User: What is the target, and where does the binder sit on it?

Advisor: The target is RidA from Actinomycetes, an enamine deaminase that clears reactive enamine intermediates. The site is a helical surface with flanking loops, mixing nonpolar and charged side chains. A 72-residue minibinder lies against it with its strands and loops. All structures and outcomes here are computed predictions, and none is measured.

User: Here is the target sequence: MRAAHCGKQPPPDGGRTWASAGNHPYGSARGPAEIPLRPVTQAVRLIRMTAEISRINPDQLHPTPGYHHITVVEAGRTAFLAGQCPLDRDGALVGPGDLDVQIDQVAANALLALAAVGAEPSRVVRSVIYVVSDDVTELGAAWRRLTGSVIGPAFTTASTLLGVARLGFPGQLIEVDLTAALSG

Here is the starting binder: VEDLDDDELQELVDEIRDVAEELAEERDDDDPGGVIMQEYRFRGRRFFFAFNPKTGSLLIIDEDGRVVFVRR

Structure prediction before any mutation:
Amino acid sequence: MRAAHCGKQPPPDGGRTWASAGNHPYGSARGPAEIPLRPVTQAVRLIRMTAEISRINPDQLHPTPGYHHITVVEAGRTAFLAGQCPLDRDGALVGPGDLDVQIDQVAANALLALAAVGAEPSRVVRSVIYVVSDDVTELGAAWRRLTGSVIGPAFTTASTLLGVARLGFPGQLIEVDLTAALSG
Amino acid sequence: VEDLDDDELQELVDEIRDVAEELAEERDDDDPGGVIMQEYRFRGRRFFFAFNPKTGSLLIIDEDGRVVFVRR
Repeated sequence: MRAAHCGKQPPPDGGRTWASAGNHPYGSARGPAEIPLRPVTQAVRLIRMTAEISRINPDQLHPTPGYHHITVVEAGRTAFLAGQCPLDRDGALVGPGDLDVQIDQVAANALLALAAVGAEPSRVVRSVIYVVSDDVTELGAAWRRLTGSVIGPAFTTASTLLGVARLGFPGQLIEVDLTAALSG
Repeated sequence: VEDLDDDELQELVDEIRDVAEELAEERDDDDPGGVIMQEYRFRGRRFFFAFNPKTGSLLIIDEDGRVVFVRR
């Protein structure tokens, strides 16, 4: 229980703070409002559930290296993250010319973005990984570094890995786009 | 770029590992638990760490948002 004792953001403007511990995004889901089950004749019982995520690989499709062909999510809130880039808090590129450093920075940024909405990496239901490269060996290495990172569980659902000619920030070699299913 | 020297970085990493392992023990085996994330203050600076107790992965970010340590 470490309170955020950074007190306050600098007064105003542009300064960023890390998220304070203990805040929940509330208010949203209630169980199914929804929900019950009663051993007797009671009213609906709230069910405290994380939205169910199903990972499906039909036998007729090729085996996959960690991701799944299909991910199904029960109804609930969905967070669409902007593509995460290897920038620091001020928007400066971290790791120019170094894909591995950039991957680590993107993983950190993605984790912070997920944390801002209370989502663990295992709640990611869709990911797209863009790597500036025409070398499939490099794409595979990027995949392995991401799957071995602190956000590795994010890459167990539906996923796409692409080599691309360029990304949006100068010197950027990787971008990761995530969608997460939030708890109610 | 303001870097910690090697001894300072190692001290930071050791202190964070100890805290992260204590937090993981408090979570109990019944909590499938995801990544433990927490602020940590070291020598007047703020850091953030992320620790996955199932894999042992650790990542530390400084107050400028830059990764300063990774162990997978």

The first candidate carries G33L in the binder. What happens?

Advisor: Binder G33 sits in a loop and has no steady contact with the target. With leucine there, the candidate ranks far higher and becomes the best design so far. L33 packs against target S122 and P153, the pose shifts, and binder R27 gains a salt bridge to target E120. Leucine probably covers surface that glycine cannot reach.

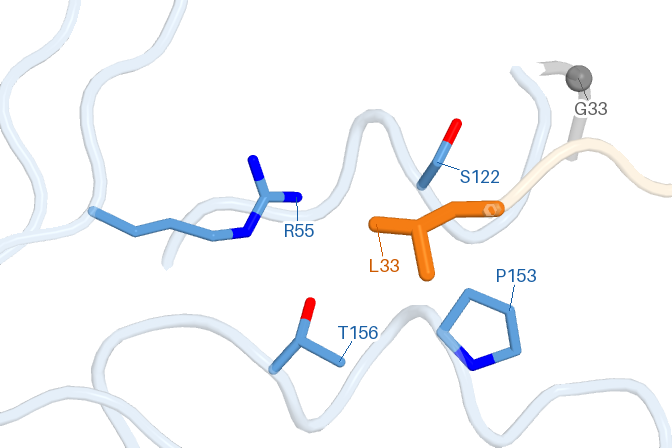
G33L near target S122 and P153, with the old side chain gray, the new one orange and target residues blue, as in all close-ups. Here and below, any dashes link polar atoms that lie close in one sampled model; a bond that most other predictions lack is treated as absent in the text.

User: With L33 in place, what about M37T?

Advisor: Binder M37, on the first strand, lies against target L111, L114, A115 and E120. The mutation is predicted to be highly damaging. Threonine keeps only L111, and in the shifted pose binder V35 loses its hold on target E120 and P121. The shorter side chain seems unable to span this patch.

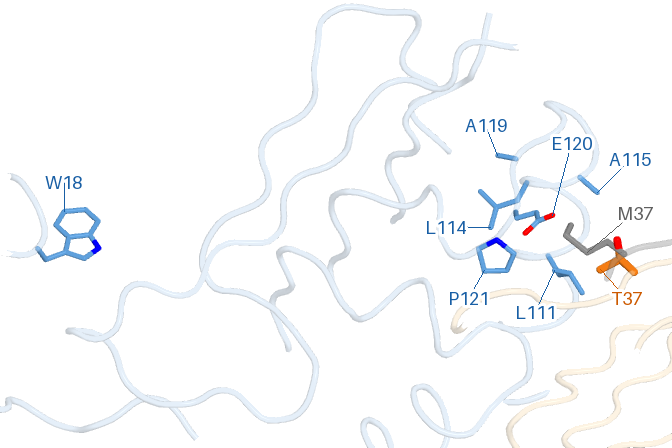
M37T among target L111, L114, A115 and E120.

User: How does F48S+V70L fare?

Advisor: Binder F48, on the second strand, touches target L112 and A115, while V70, on the fourth, touches target D104. The pair ranks far lower. No reliable pose emerges, so there are no new contacts to describe. Losing the aromatic ring is a plausible cause, but the two mutations cannot be separated.

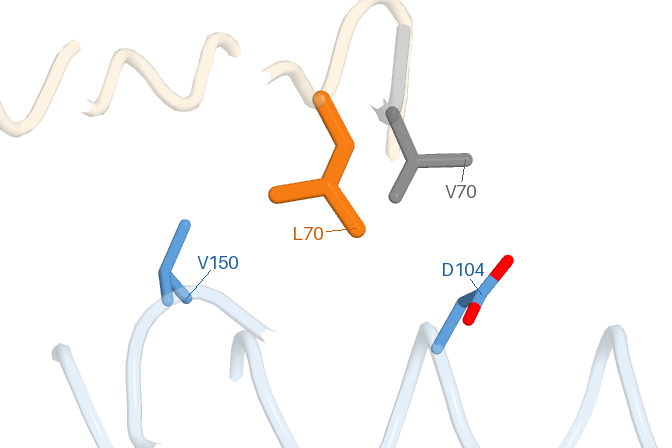
V70L with target D104 and V150.

User: What does D31E do?

Advisor: Binder loop residue D31 hydrogen-bonds to target S122 and sits near the like charge of E120. This candidate ranks far below the best design so far. The binder adopts a different pose, where E31 has no lasting contact. The charge is unchanged, so the extra length may spoil the hydrogen bond's geometry.

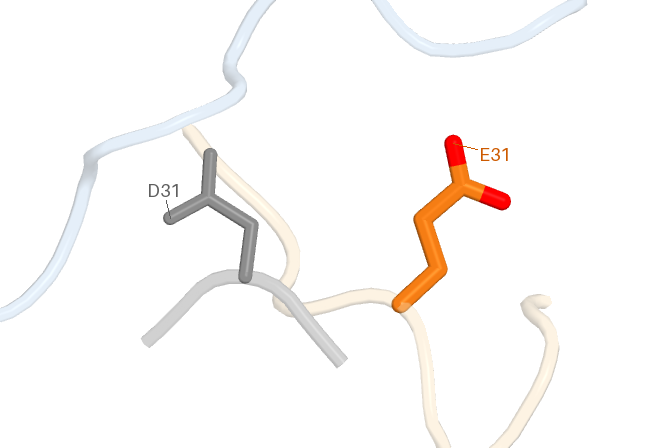
D31E, with the old binder overlaid on the new pose.

User: And L33I?

Advisor: Binder L33 rests on target S122 and P153. Isoleucine is predicted to be very damaging. It only grazes target E120, the pose moves, and the salt bridge from binder R27 disappears. The two side chains are equal in size, so branching next to the backbone probably suits this loop poorly.

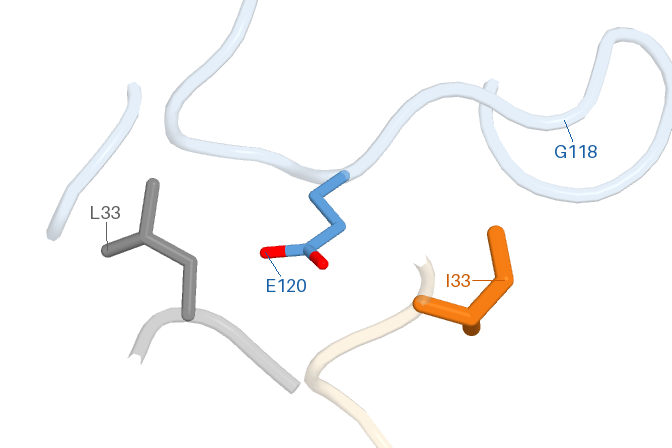
L33I near target G118 and E120.

User: What about M37E?

Advisor: Binder M37 spans target L111, L114, A115 and E120. Glutamate ranks far lower. It touches only L111, and as the pose shifts, binder F48 leaves target A115. A carboxylate is likely a poor match for a largely nonpolar patch with an acidic neighbor.

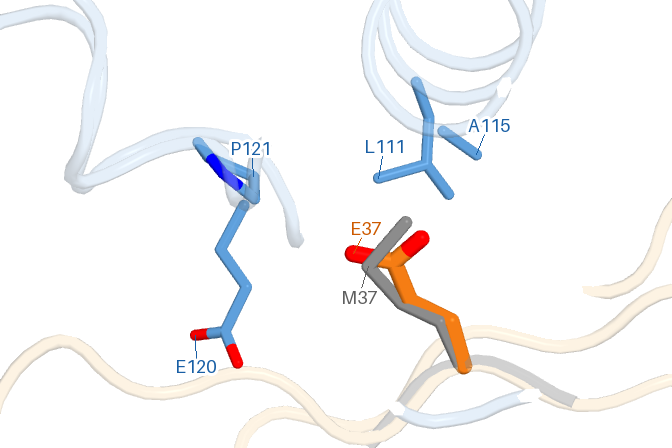
M37E with target L111, A115, E120 and P121.

User: How does N52R compare?

Advisor: Binder N52, on the second strand, just brushes target V150 and P153. The mutation is predicted to be advantageous, and this is now the best design so far. R52 hydrogen-bonds to the backbone of target T147 and S149 and lies against G152 and P153. Arginine's reach and hydrogen-bond donors appear well suited to exposed backbone carbonyls.

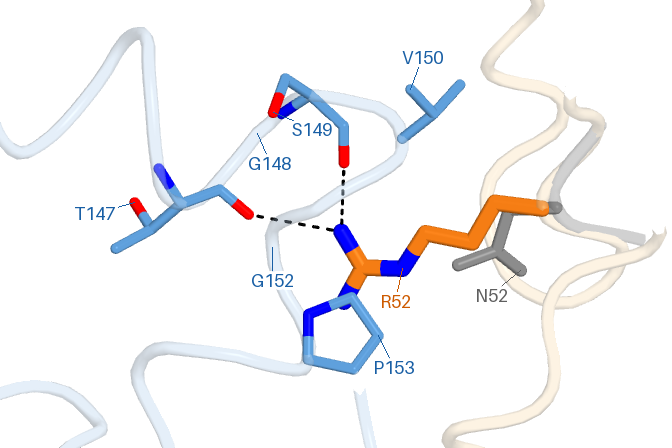
N52R beside target T147, S149, G152 and P153.

User: Keeping L33 and R52, what does G65E do?

Advisor: Binder G65, in a loop, makes a backbone hydrogen bond to target Q105. The candidate ranks about level, so G65 stays. Glutamate keeps that bond, adds one to target N109 and touches D88 and R89. Binder V67 loses its own bond to Q105, which may offset the gains.

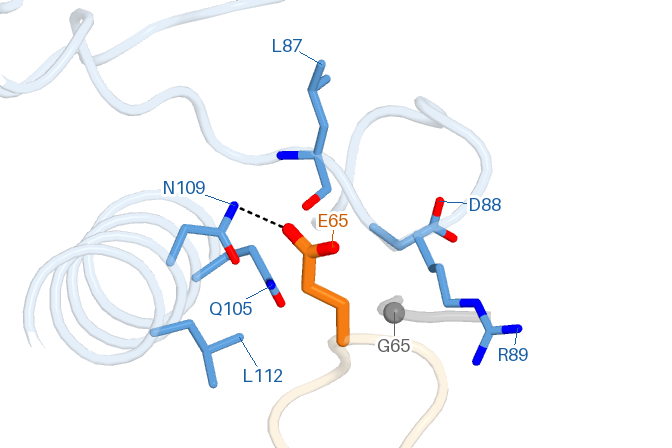
G65E with target D88, R89, Q105 and N109.

User: What about I61S+V70A?

Advisor: Binder I61, on the third strand, packs against target A108 and L112, and V70 against target D104. Together the mutations rank far lower. A70 still reaches D104, but S61 has no steady partner and the pose shifts. Lost nonpolar packing at position 61 is the likelier cause, though neither mutation is tested alone.

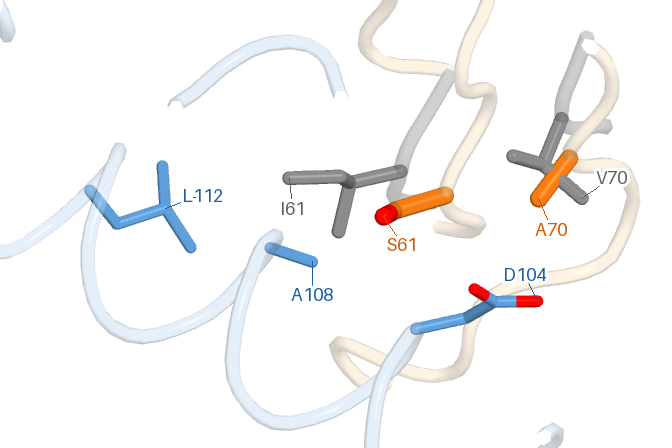
I61S+V70A facing target D104, A108 and L112.

User: And V35I?

Advisor: Binder V35, in a loop, touches target P121 and P153 and makes a backbone hydrogen bond to E120. The prediction is that isoleucine is severely damaging. It contacts target E120, P121 and V150, but the backbone bond and the binder's R27 salt bridge are gone. Even slightly more bulk may push the loop out of position.

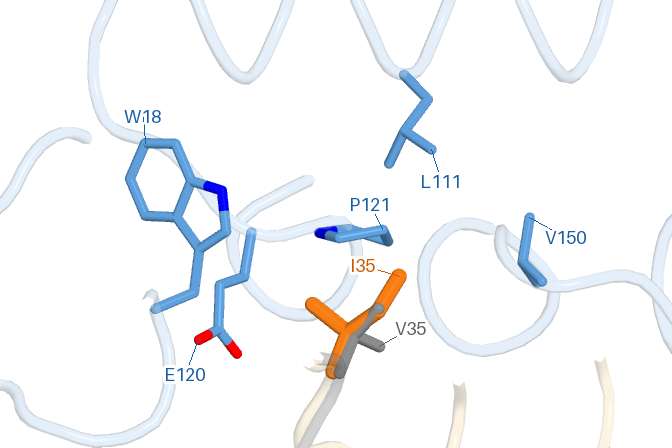
V35I with target E120, P121 and V150.

User: How does M37I do?

Advisor: Binder M37 still covers target L111, L114, A115 and E120. Isoleucine ranks far lower. It retains L111 and A115, but the pose shifts and binder F48 comes off target L112 and A115. Being nonpolar is apparently not enough, and methionine's long, flexible shape probably matters too.

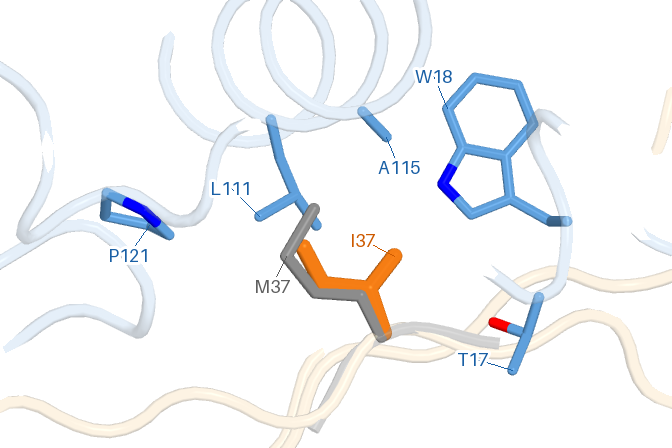
M37I near target L111, A115 and P121.

User: What happens with R52D?

Advisor: Binder R52 bonds to the backbone of target T147 and S149 and rests on G152 and P153. Aspartate is predicted to be highly damaging. It makes no steady contact, the pose shifts, and binder L33 leaves target S122 and P153. A short acid cannot donate hydrogen bonds to carbonyls, which likely explains the loss.

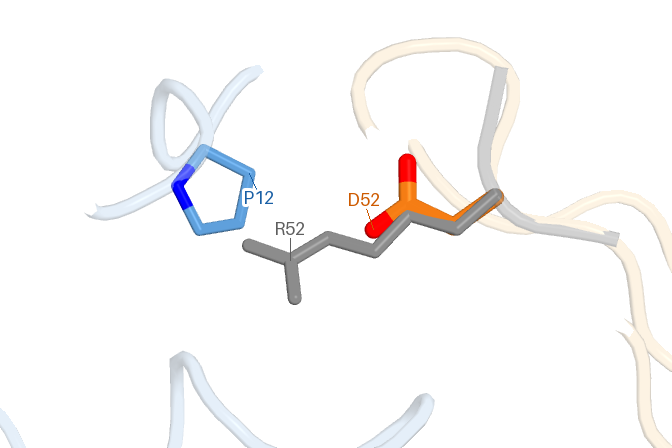
R52D with target P12.

User: What about E39P+R72N?

Advisor: Binder E39, on the first strand, has no steady target contact. The terminal R72 lies against target R145, placing two positive charges together. This candidate ranks higher and takes over as the best design so far. P39 also stays clear of the target, while N72 touches target G148 and S149. Relieving the repulsion may help, but proline could contribute through the binder's shape, so neither gets sole credit.

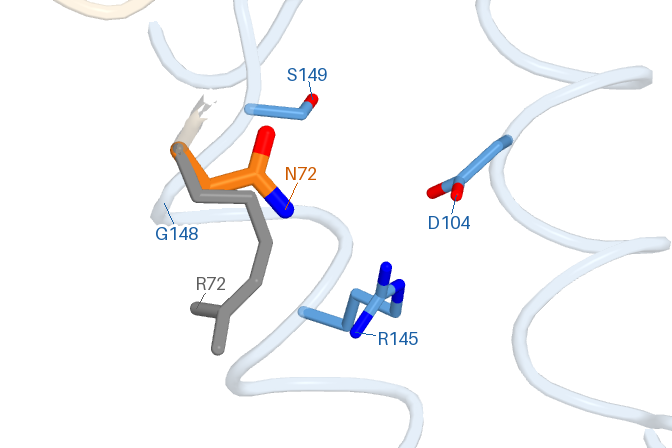
R72N with target R145, G148 and S149.

User: Carrying P39 and N72 forward too, how does S57A fare?

Advisor: Binder S57, on the third strand, touches target V150 and hydrogen-bonds to the backbone of G148. Alanine is predicted to be tolerated, with about the same rank, so serine stays. A57 keeps the V150 contact without the hydrogen bond, suggesting that the bond is dispensable.

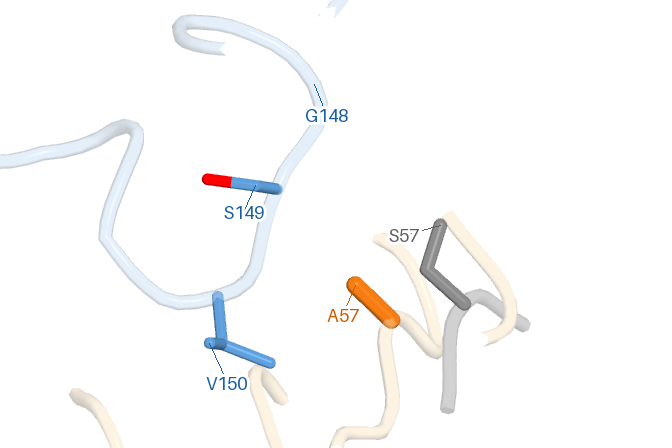
S57A beside target G148, S149 and V150.

User: What does M37T do in this background?

Advisor: Here binder M37 contacts target L111, A115 and E120. The candidate ranks lower, though by less than with the earlier M37T. Threonine again keeps only L111, the pose shifts, and binder F48 trades target A115 for L111. Insufficient reach remains the likely reason.

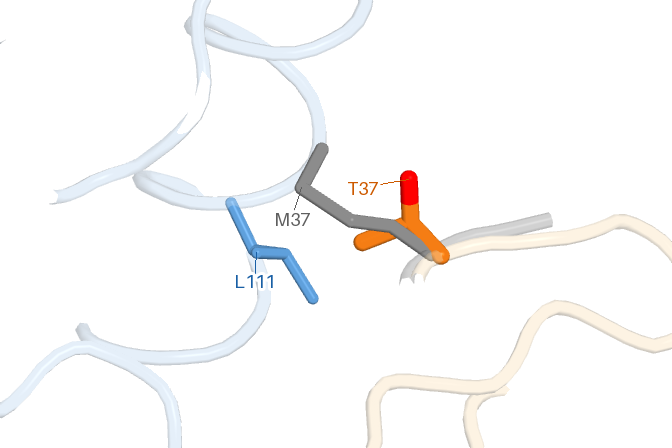
M37T with target L111.

User: And V35P?

Advisor: Binder V35 has its backbone bond to target E120 and its packing against P121 and P153. Proline ranks far lower. In a shifted pose it touches target L111 and P121, while the backbone bond, the binder's R27 salt bridge and its L33 contacts all vanish. Proline is rigid and lacks a backbone NH, so, like isoleucine, it probably disturbs the loop's placement.

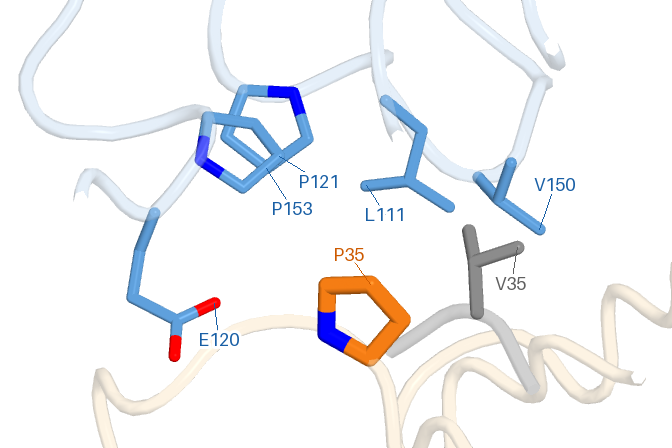
V35P among target L111, E120, P121 and P153.

User: How about D64Y?

Advisor: Binder D64, in a loop, forms a backbone-to-backbone hydrogen bond with target R89. Tyrosine is predicted to be tolerated, leaving the rank essentially unchanged, and is not carried forward. The same bond persists, presumably because it does not depend on the side chain.

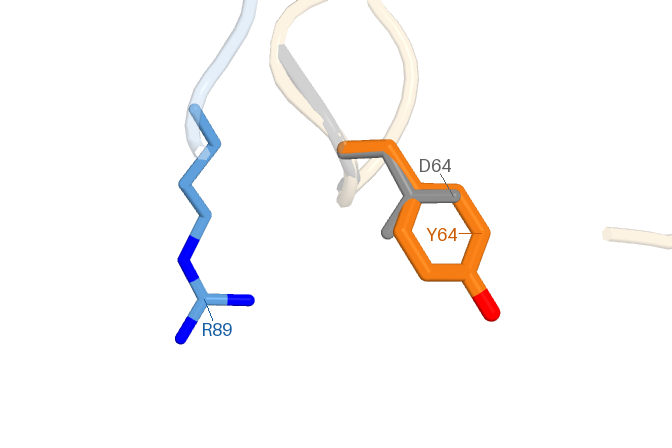
D64Y beside target R89.

User: What does L59Y do?

Advisor: Binder L59, on the third strand, sits against target A108 and V150. Tyrosine ranks lower. It keeps both contacts, adds target A107, L111 and S149, and hydrogen-bonds to D104. These contacts do not explain the drop, although crowding by the ring is possible.

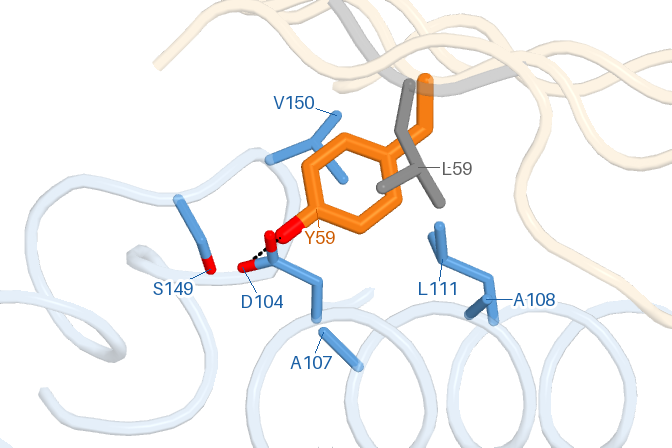
L59Y with target D104, A107, A108, L111, S149 and V150.

User: Which design is best overall?

Advisor: The one with G33L+E39P+N52R+R72N ranks far higher than the start and has a confidently predicted interface.

Its sequence is: VEDLDDDELQELVDEIRDVAEELAEERDDDDPLGVIMQPYRFRGRRFFFAFRPKTGSLLIIDEDGRVVFVRN

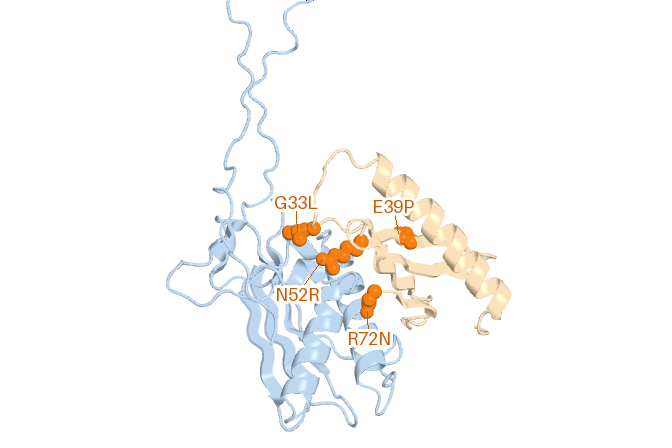
The final complex, with the target pale blue, the binder pale orange and side chains that differ from the start as orange spheres.

User: What does this target want from a binder?

Advisor: The predictions favor a closely fitted nonpolar center. Binder M37 supplies a long, flexible side chain over target L111 and A115, and L59 covers A108 and V150. F48 and I61 add packing on target L112, though they are only changed in paired candidates. In the loop facing target E120 to S122, the predictions favor aspartate at binder position 31, leucine at 33 and valine at 35, with R27 pairing with E120. They also favor arginine at binder position 52 to reach the target backbone at T147 and S149, and possibly a neutral residue at 72, away from target R145.

Binder positions 57, 64 and 65 each tolerate the mutation tried. The predictions disfavor acids at 37 and 52, branching next to the backbone at 33 and 37, a longer acid at 31, isoleucine or proline at 35, and tyrosine at 59. Precise fit appears to matter more here than added contacts.